The target is a Roadblock/LAMTOR2 domain-containing protein from Desulfoluna.

Target sequence: MTTILDFIKIARIKGVDSYCLVAADGRRMAGNTTHADAFCGDLARLARESAKATEDTSFDPPESLSIRGPETSLIIIPVGGYTLGITTAAETPEGPLINDVQAFLRRIRHQHTVSQKS

Starting minibinder sequence: SDSNTKTFHFTIRWTKDGVEVEDEVEVEAEVDPETGRATLKGSFEDPDGKVKAFEVEVEIVQTPDGLFTVLRLRIKKN

Predicted structure:
Amino acid sequence: MTTILDFIKIARIKGVDSYCLVAADGRRMAGNTTHADAFCGDLARLARESAKATEDTSFDPPESLSIRGPETSLIIIPVGGYTLGITTAAETPEGPLINDVQAFLRRIRHQHTVSQKS
Amino acid sequence: SDSNTKTFHFTIRWTKDGVEVEDEVEVEAEVDPETGRATLKGSFEDPDGKVKAFEVEVEIVQTPDGLFTVLRLRIKKN
Repeated sequence: MTTILDFIKIARIKGVDSYCLVAADGRRMAGNTTHADAFCGDLARLARESAKATEDTSFDPPESLSIRGPETSLIIIPVGGYTLGITTAAETPEGPLINDVQAFLRRIRHQHTVSQKS
Repeated sequence: SDSNTKTFHFTIRWTKDGVEVEDEVEVEAEVDPETGRATLKGSFEDPDGKVKAFEVEVEIVQTPDGLFTVLRLRIKKN
């Protein structure tokens, strides 16, 4: 079982300024600052709308969505039934950051599956 | 700068059968100096080569750190 303590480690990934994990109904499940409060409200909606862009295609729903502004970027990553939002500095290379976050999320899911003994 | 026009990059990343696909749109938008809000409008090619229009409304937080919040995303069918 993935715990809130596992998600706290997202804040330790190099480049992550803040994060917010949101349930499908928009409730904040975890997060680490006033910035997370400011952008949590519509993260689930953003994930749903971006997934709708793929409904008529053979592609999977988007693995990530990012909006890079003048000083700050917002990166949105669907996580099963939840949505993870991350902020970072605009100059941070997004590819490596997203890869690191997704690798972390895959490791948590793998550990959860393996720890379930027969 | 002193300009109310800001540049944003809107990027979507997909996967199909292990193949990573990325599409990015660079948009200049005027930020309302009273509210800090801007509307990003553009289009990008969906995975099957059709164009999808999008509109993203953002609000740039007026704090010294310059954070912004996404208020609304709309994606319209072509």

All structures and binding effects described here were computed rather than measured, and they may be mistaken.

Predicted affinity following the binder substitutions Phe10 to Arg and Phe68 to Ile turned out far lower than that of the starting design. Phe10 had rested on the target's Leu65 and Ile67, and Phe68 on its Ile67, Thr72, Ser73 and Leu74. The candidate could not be placed reliably on the target. A charge beside this hydrophobic patch was probably costly, although the smaller side chain at 68 may also have contributed.

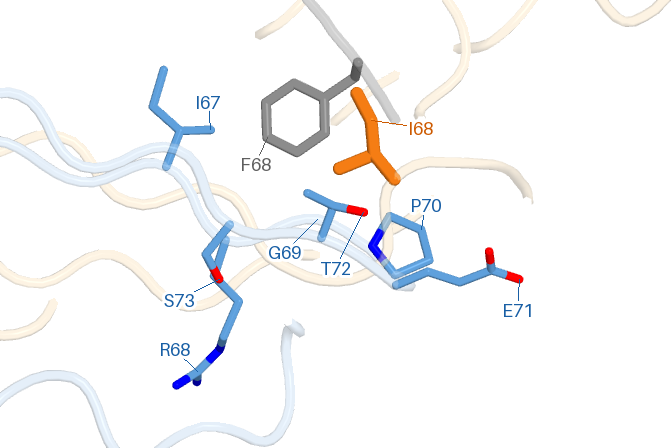
Phe68 to Ile, overlaid on the earlier pose, with the old side chain gray, the new one orange and target residues, including Ile67, Thr72 and Ser73, blue. In every panel, a dashed line is a polar contact in that particular model; the text goes by what most predictions agree on, which may be fewer bonds.

With Lys16 changed to Thr and Ile75 to His, the binder was predicted to form its complex far less readily. Lys16 had hydrogen-bonded to target Ser58 and lain against Phe59, while Ile75 had touched target Glu49. No dependable binding arrangement emerged. Threonine may have lacked lysine's reach, or histidine may have fitted poorly against the target helix.

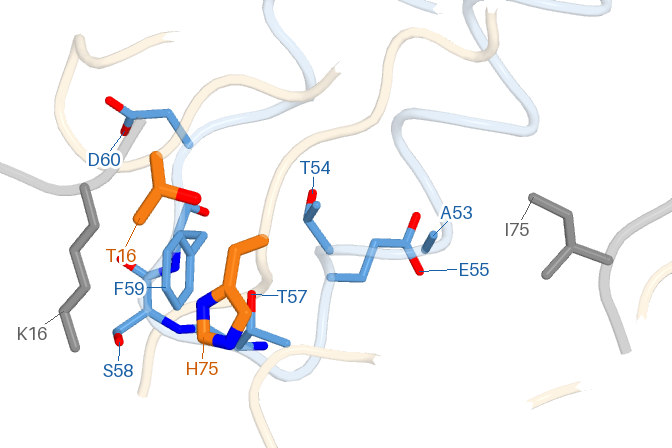
Lys16 to Thr and Ile75 to His, overlaid on the earlier pose near target Ala53, Ser58 and Phe59.

Versus the starting design, a candidate with Asp65 to Ile and Gly66 to Ser was predicted to bind far worse, and its position was uncertain. Isoleucine could not supply the side-chain hydrogen bond that binder Asp65 had made to target His35. Binder Gly66 had only grazed target Glu71 and Thr72, so any value it had may have lain in backbone flexibility where a loop enters the fifth strand.

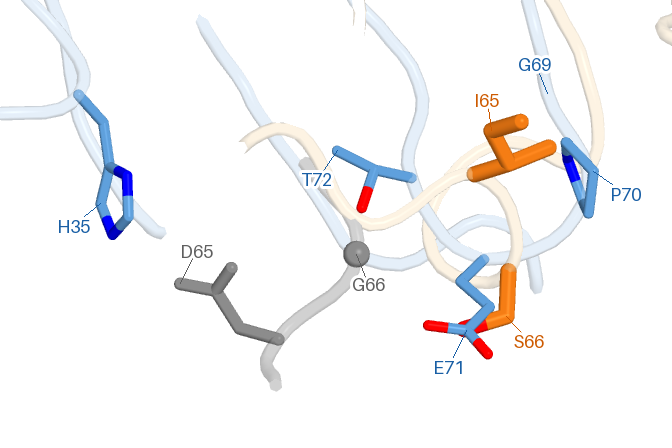
Asp65 to Ile and Gly66 to Ser, overlaid on the earlier pose near target His35, Glu71 and Thr72.

In the variant carrying Ile12 to Met and Arg13 to Ser, interaction with the target was predicted to be strongly disfavoured. In the binder's first strand, Ile12 had contacted target Pro62 and Leu65. Arg13 had paired its backbone with target Glu63 and Ser64, while forming a salt bridge to Glu94 and leaning on Ile98. Serine lacks that charge and reach, a plausible cost, but there was no trustworthy model of the complex to inspect.

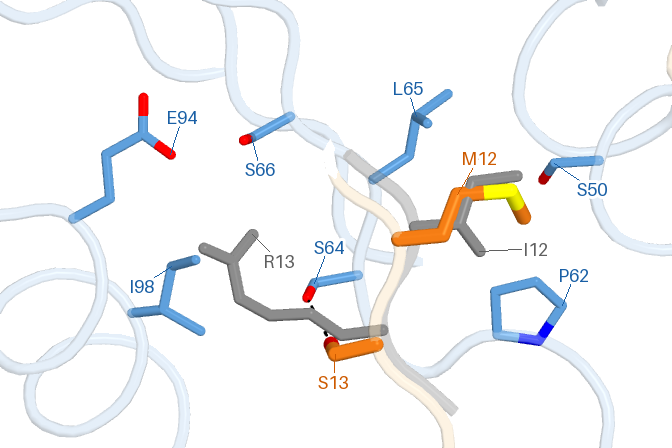
Ile12 to Met and Arg13 to Ser, with target Pro62, Leu65, Glu94 and Ile98.

Swapped into the starting design, Asp48 to Met and Ile75 to Ser impaired predicted binding. The binder's loop residue 48 traded target Thr57 for Phe59, while Ser75 kept no lasting contact where isoleucine had met target Glu49. Elsewhere, binder Arg13 gained a hydrogen bond to target Asn99, but binder Thr15 lost its backbone bond to target Asp60, and packing on target Ile67 and Thr72 thinned. The losses apparently outweighed the gains.

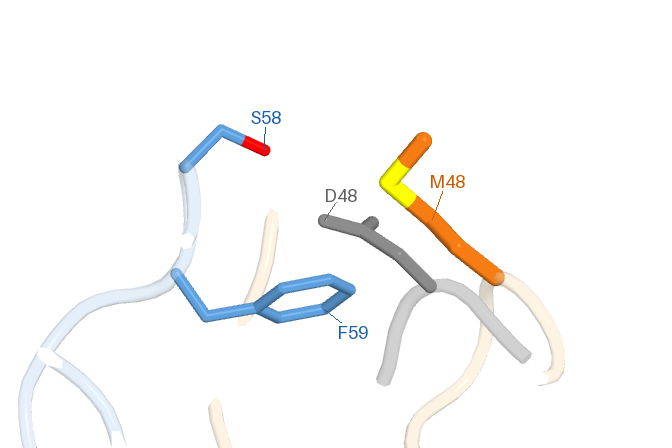
Asp48 to Met beside target Ser58 and Phe59, with the old binder overlaid on the new pose.

His9 to Gln and Trp14 to Ile, applied together, yielded a much looser predicted binder with no reliable placement. Binder His9 had lain against target Arg68 and paired with its backbone, and Trp14 had spanned target Thr54, Phe59 and Pro62. Both substitutions removed flat rings from the first strand, so either could have cost packing surface.

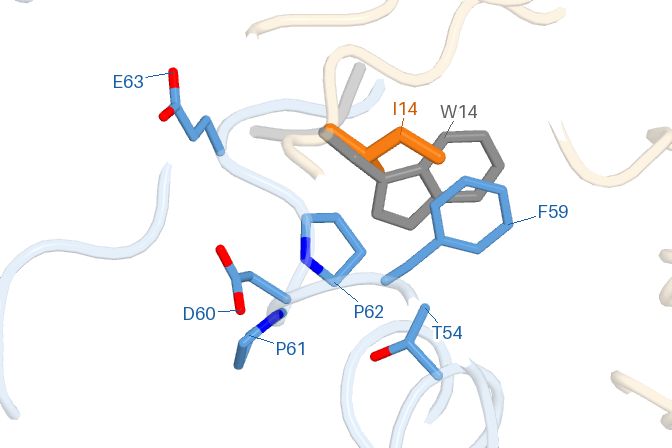
Trp14 to Ile, with target Thr54, Phe59 and Pro62.

Computed affinity after Phe10 to Ala and Leu71 to Tyr was far lower, and the complex could not be modelled with confidence. Alanine left little side chain to cover target Leu65 and Ile67. Binder Leu71 had only brushed target Asp42 and Arg45, but a bulky tyrosine there could have crowded that helix or disturbed the binder's own fold.

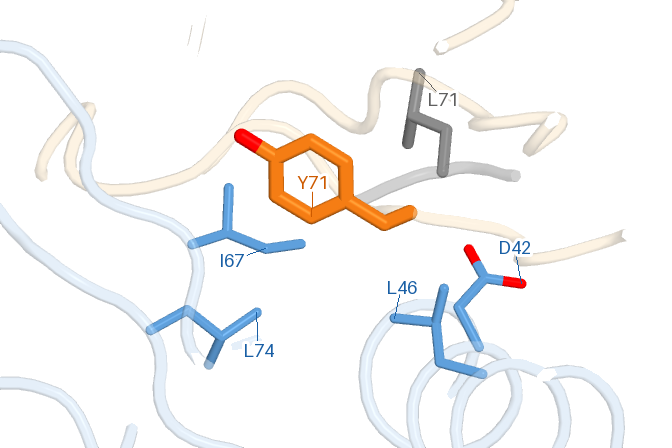
Leu71 to Tyr, with target Asp42, Leu46, Ile67 and Leu74.

When the binder underwent Leu40 to Phe and Phe68 to Val, its complex was expected to form less readily. Leu40 had scarcely reached target Ile67, and Phe40 found no consistent partner. Val68 touched target Thr87 in place of the ring's contacts with Ile67, Thr72, Ser73 and Leu74. Binder Leu67 and Val70 also let go of target Thr72 and Leu46, respectively, suggesting a less well seated fifth strand.

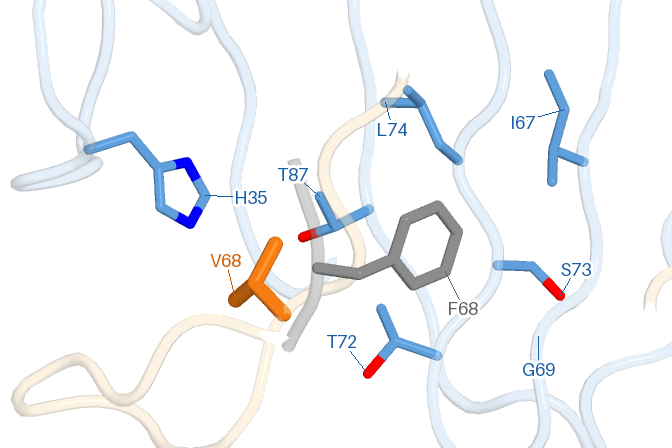
Phe68 to Val, with target Ile67, Thr72, Leu74 and Thr87.

Against the starting design, still the best so far, His9 to Gln with Arg72 to His bound far worse in the prediction, leaving no clear binding geometry. Binder Arg72 had made only glancing contact with target Asp42 and Leu46. The recurrence of Gln9 in a poor candidate suggested that histidine's packing on target Arg68 mattered, though that substitution was never tested alone.

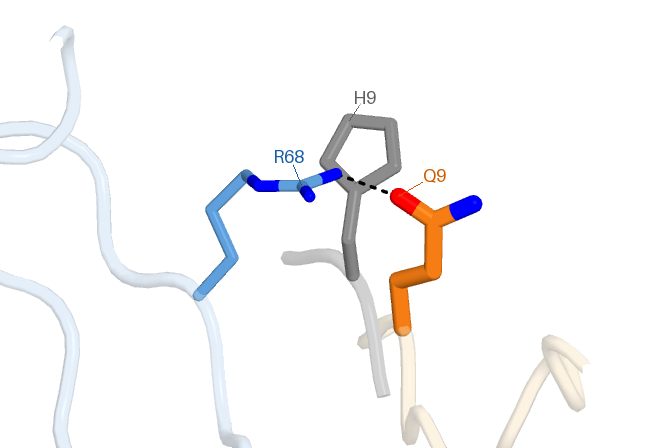
His9 to Gln, with target Arg68.

With Phe10 to Leu and Leu67 to Ser in the binder, the predicted interaction was favoured. Leu10 still lay against target Ile67, though no longer Leu65, and Ser67 only skimmed target Thr72, where leucine had packed. These reduced contacts did not explain the gain, although leucine, unlike arginine or alanine, kept a sizeable hydrophobic group at position 10. Both substitutions were carried forward.

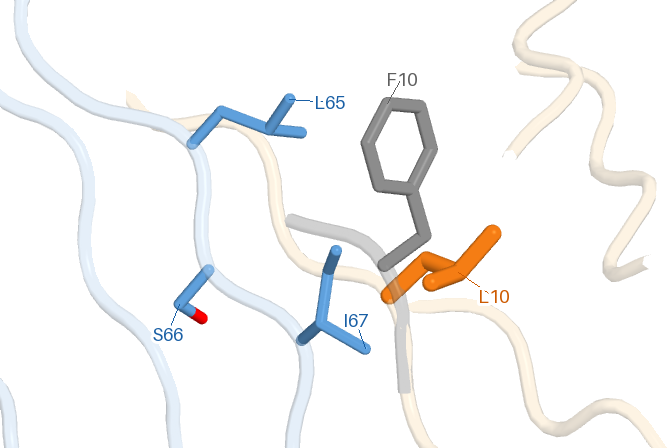
Phe10 to Leu, with target Leu65, Ser66 and Ile67.

Introduced into this new best design, Trp14 to Ile and Phe68 to Thr weakened modelled binding. Ile14 retained contact with target Phe59 and Pro62, whereas Thr68 exchanged packing on target Ile67, Gly69 and Leu74 for a backbone hydrogen bond to Thr72. Binder Phe54 shifted from target Ala53 to Phe59, and binder Ile75 left target Glu49. Lost hydrophobic cover at 68 was a plausible cause, consistent with the isoleucine and valine candidates.

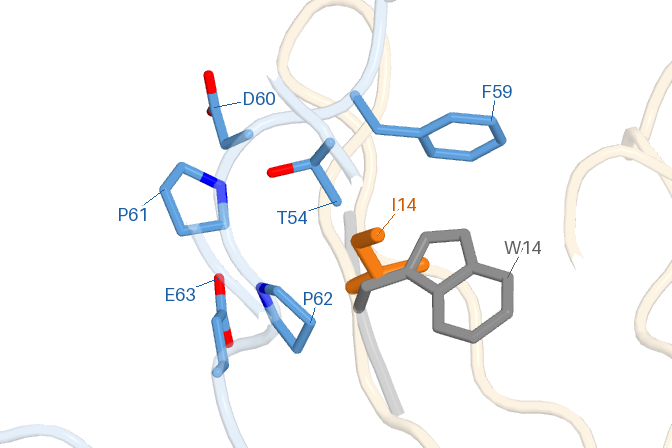
Trp14 to Ile, with target Phe59, Asp60 and Pro62.

Phe8 to Ile and Leu10 to Ile, applied to the best design so far, gave a far looser binder in the prediction, with no settled position. Phe8 had covered target Gly69, and Leu10 target Ile67. Isoleucine is as large as leucine but branches nearer the backbone, so shape may have mattered at 10. Losing the ring at 8 could equally have been responsible.

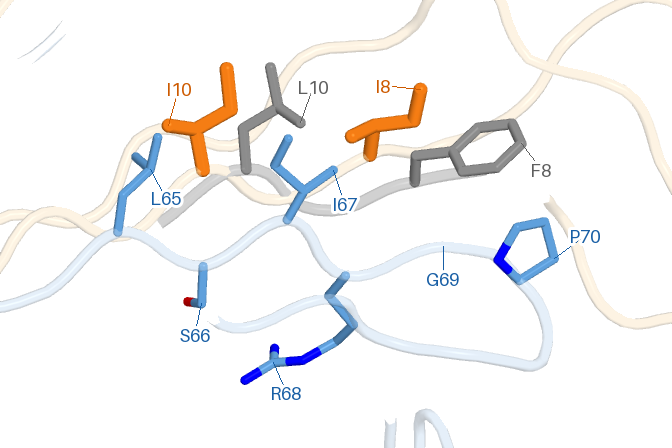
Phe8 to Ile and Leu10 to Ile, with target Ile67, Gly69 and Pro70.

Predicted affinity following Leu10 to Lys and Asp65 to Glu fell sharply, and no credible complex was obtained. By this stage binder Asp65 only grazed target Glu71, and glutamate preserved its charge. The likelier problem was lysine replacing the leucine that met target Ile67, since burying a charge means stripping away its water.

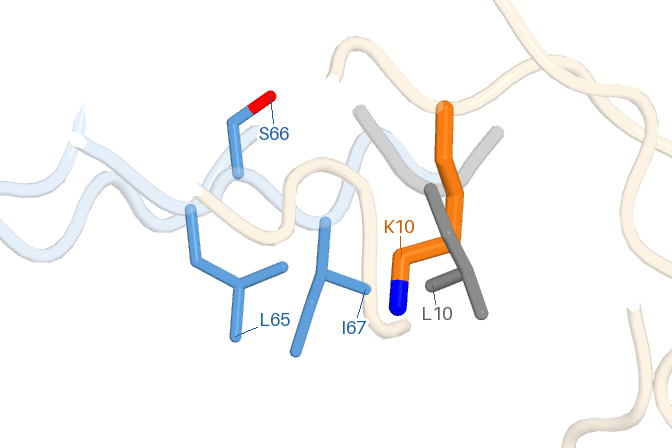
Leu10 to Lys, overlaid on the earlier pose near target Leu65, Ser66 and Ile67.

After Asp46 to His and Lys77 to Arg, the binder was predicted to form its complex about as readily as the best design so far. His46 settled against target Thr57, whereas aspartate had brushed Phe59. Arg77 kept contact with target Ala53 and added a salt bridge to Asp56. Binder Arg13 gained bonds to target Ser66 and Glu94, while binder His9 lost a hydrogen bond to target Arg68. The added polar contacts brought no clear benefit, perhaps because water competed for them, and the pair was not kept.

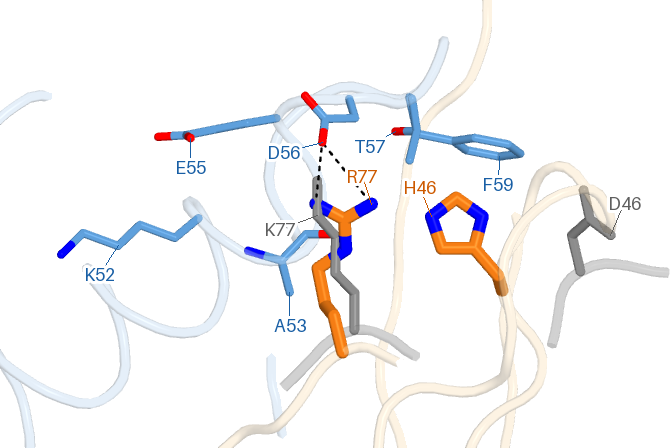
Asp46 to His and Lys77 to Arg, with target Ala53, Asp56, Thr57 and Phe59.

Versus the best design so far, Val51 to Leu with Ile75 to Phe was predicted to bind about equally well. Neither side chain at binder loop position 51 held a lasting target contact. Phe75 kept isoleucine's contacts with target Glu49 and Ser50 and also reached Leu46. The helix seemed to accommodate a larger hydrophobic group without rewarding it, and the candidate was set aside.

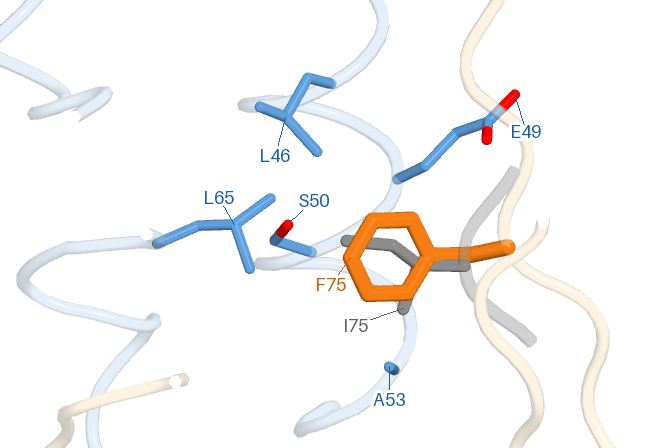
Ile75 to Phe, with target Leu46, Glu49 and Ser50.

Under Thr11 to Asn and Leu73 to Met, the computed interaction was essentially unaffected. Binder Asn11 preserved the backbone hydrogen bond to target Ser66, which does not require a particular side chain. Met73 rested on target Leu46 as the similarly sized, nonpolar leucine had. Neither substitution was retained.

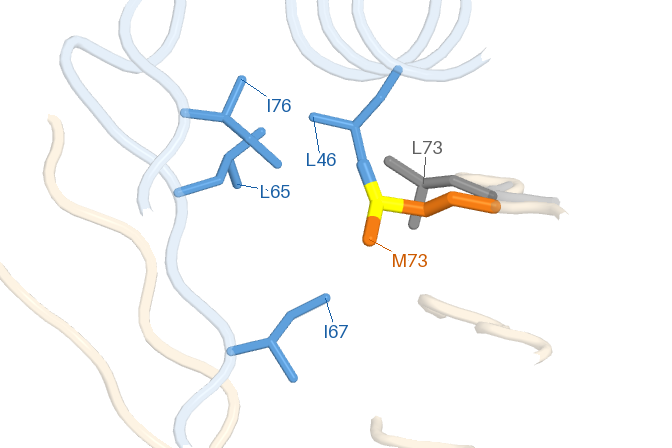
Leu73 to Met, with target Leu46, Leu65, Ile67 and Ile76.

Swapped into the best design so far, Ile12 to Leu and Glu20 to His boosted predicted binding. Leu12 kept the contacts with target Pro62 and Leu65. In the binder's second strand, Glu20 had held a negative charge close to target Glu63, whereas histidine hydrogen-bonded to that residue and lay against it. Relief of repulsion was a plausible reason for the gain, though Leu12 may have contributed. Some packing on target Glu49, Ala53 and Phe59 was lost elsewhere, but both substitutions were carried forward.

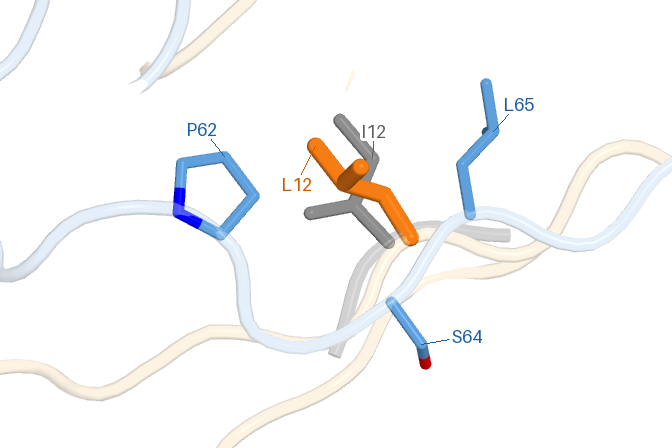
Ile12 to Leu, with target Pro62, Ser64 and Leu65.

Phe54 to Leu and Lys76 to Arg, applied to that design, yielded a tighter predicted binder. In the fourth strand, Leu54 met target Ala53 and Phe59, where phenylalanine had met Phe59 and Pro62. Arg76 just reached target Ala53, whereas lysine had had no regular partner. Binder Trp14, Asp46 and Pro47 all gained packing on target Phe59, while binder Leu12 left target Pro62. The smaller leucine may have let the binder close around Phe59, although its effect was not separated from arginine's. Both were kept.

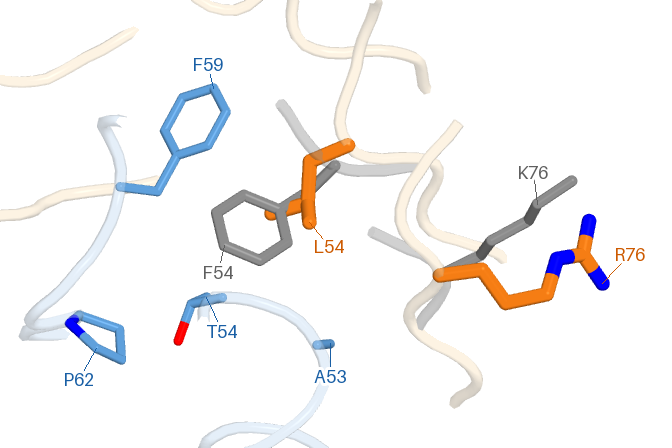
Phe54 to Leu and Lys76 to Arg, with target Ala53, Thr54, Phe59 and Pro62.

This candidate was the best overall and was predicted to bind far better than the starting design. It carried Phe10 to Leu, Ile12 to Leu, Glu20 to His, Phe54 to Leu, Leu67 to Ser and Lys76 to Arg, and its interface was modelled with confidence.

Final sequence: SDSNTKTFHLTLRWTKDGVHVEDEVEVEAEVDPETGRATLKGSFEDPDGKVKALEVEVEIVQTPDGSFTVLRLRIRKN

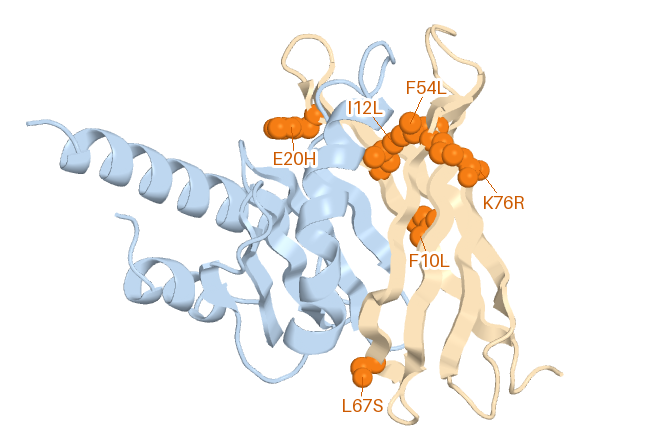
The whole final complex, with the target pale blue, the binder pale orange and side chains that differ from the start as orange spheres.

The predictions favoured a binder whose first strand paired its backbone, through positions 9, 11 and 13, with the target strand from Glu63 to Arg68. Complementary polar groups flanked this pairing: binder Arg13 met target Glu94, binder His9 and Glu24 met target Arg68, and binder His20 offered target Glu63 a hydrogen bond in place of a like charge.

They also favoured well-fitted hydrophobic cover. Binder Leu10 and Phe68 lay over target Ile67, binder Phe68 and Val70 over target Leu74, and binder Phe8 over target Gly69 and Pro70. Binder Leu12, Trp14, Phe44, Pro47 and Leu54 gathered around target Phe59. Nonpolar residues at binder positions 73 and 75 faced the target helix, with methionine and phenylalanine, respectively, tolerated.

Because substitutions came in pairs, the cautions remained inferences. The predictions argued most consistently against a charged or tiny side chain at binder position 10, a smaller replacement for Phe68 or Trp14, glutamine at 9 and a polar residue at 75. Extra contacts alone did not ensure better predicted binding.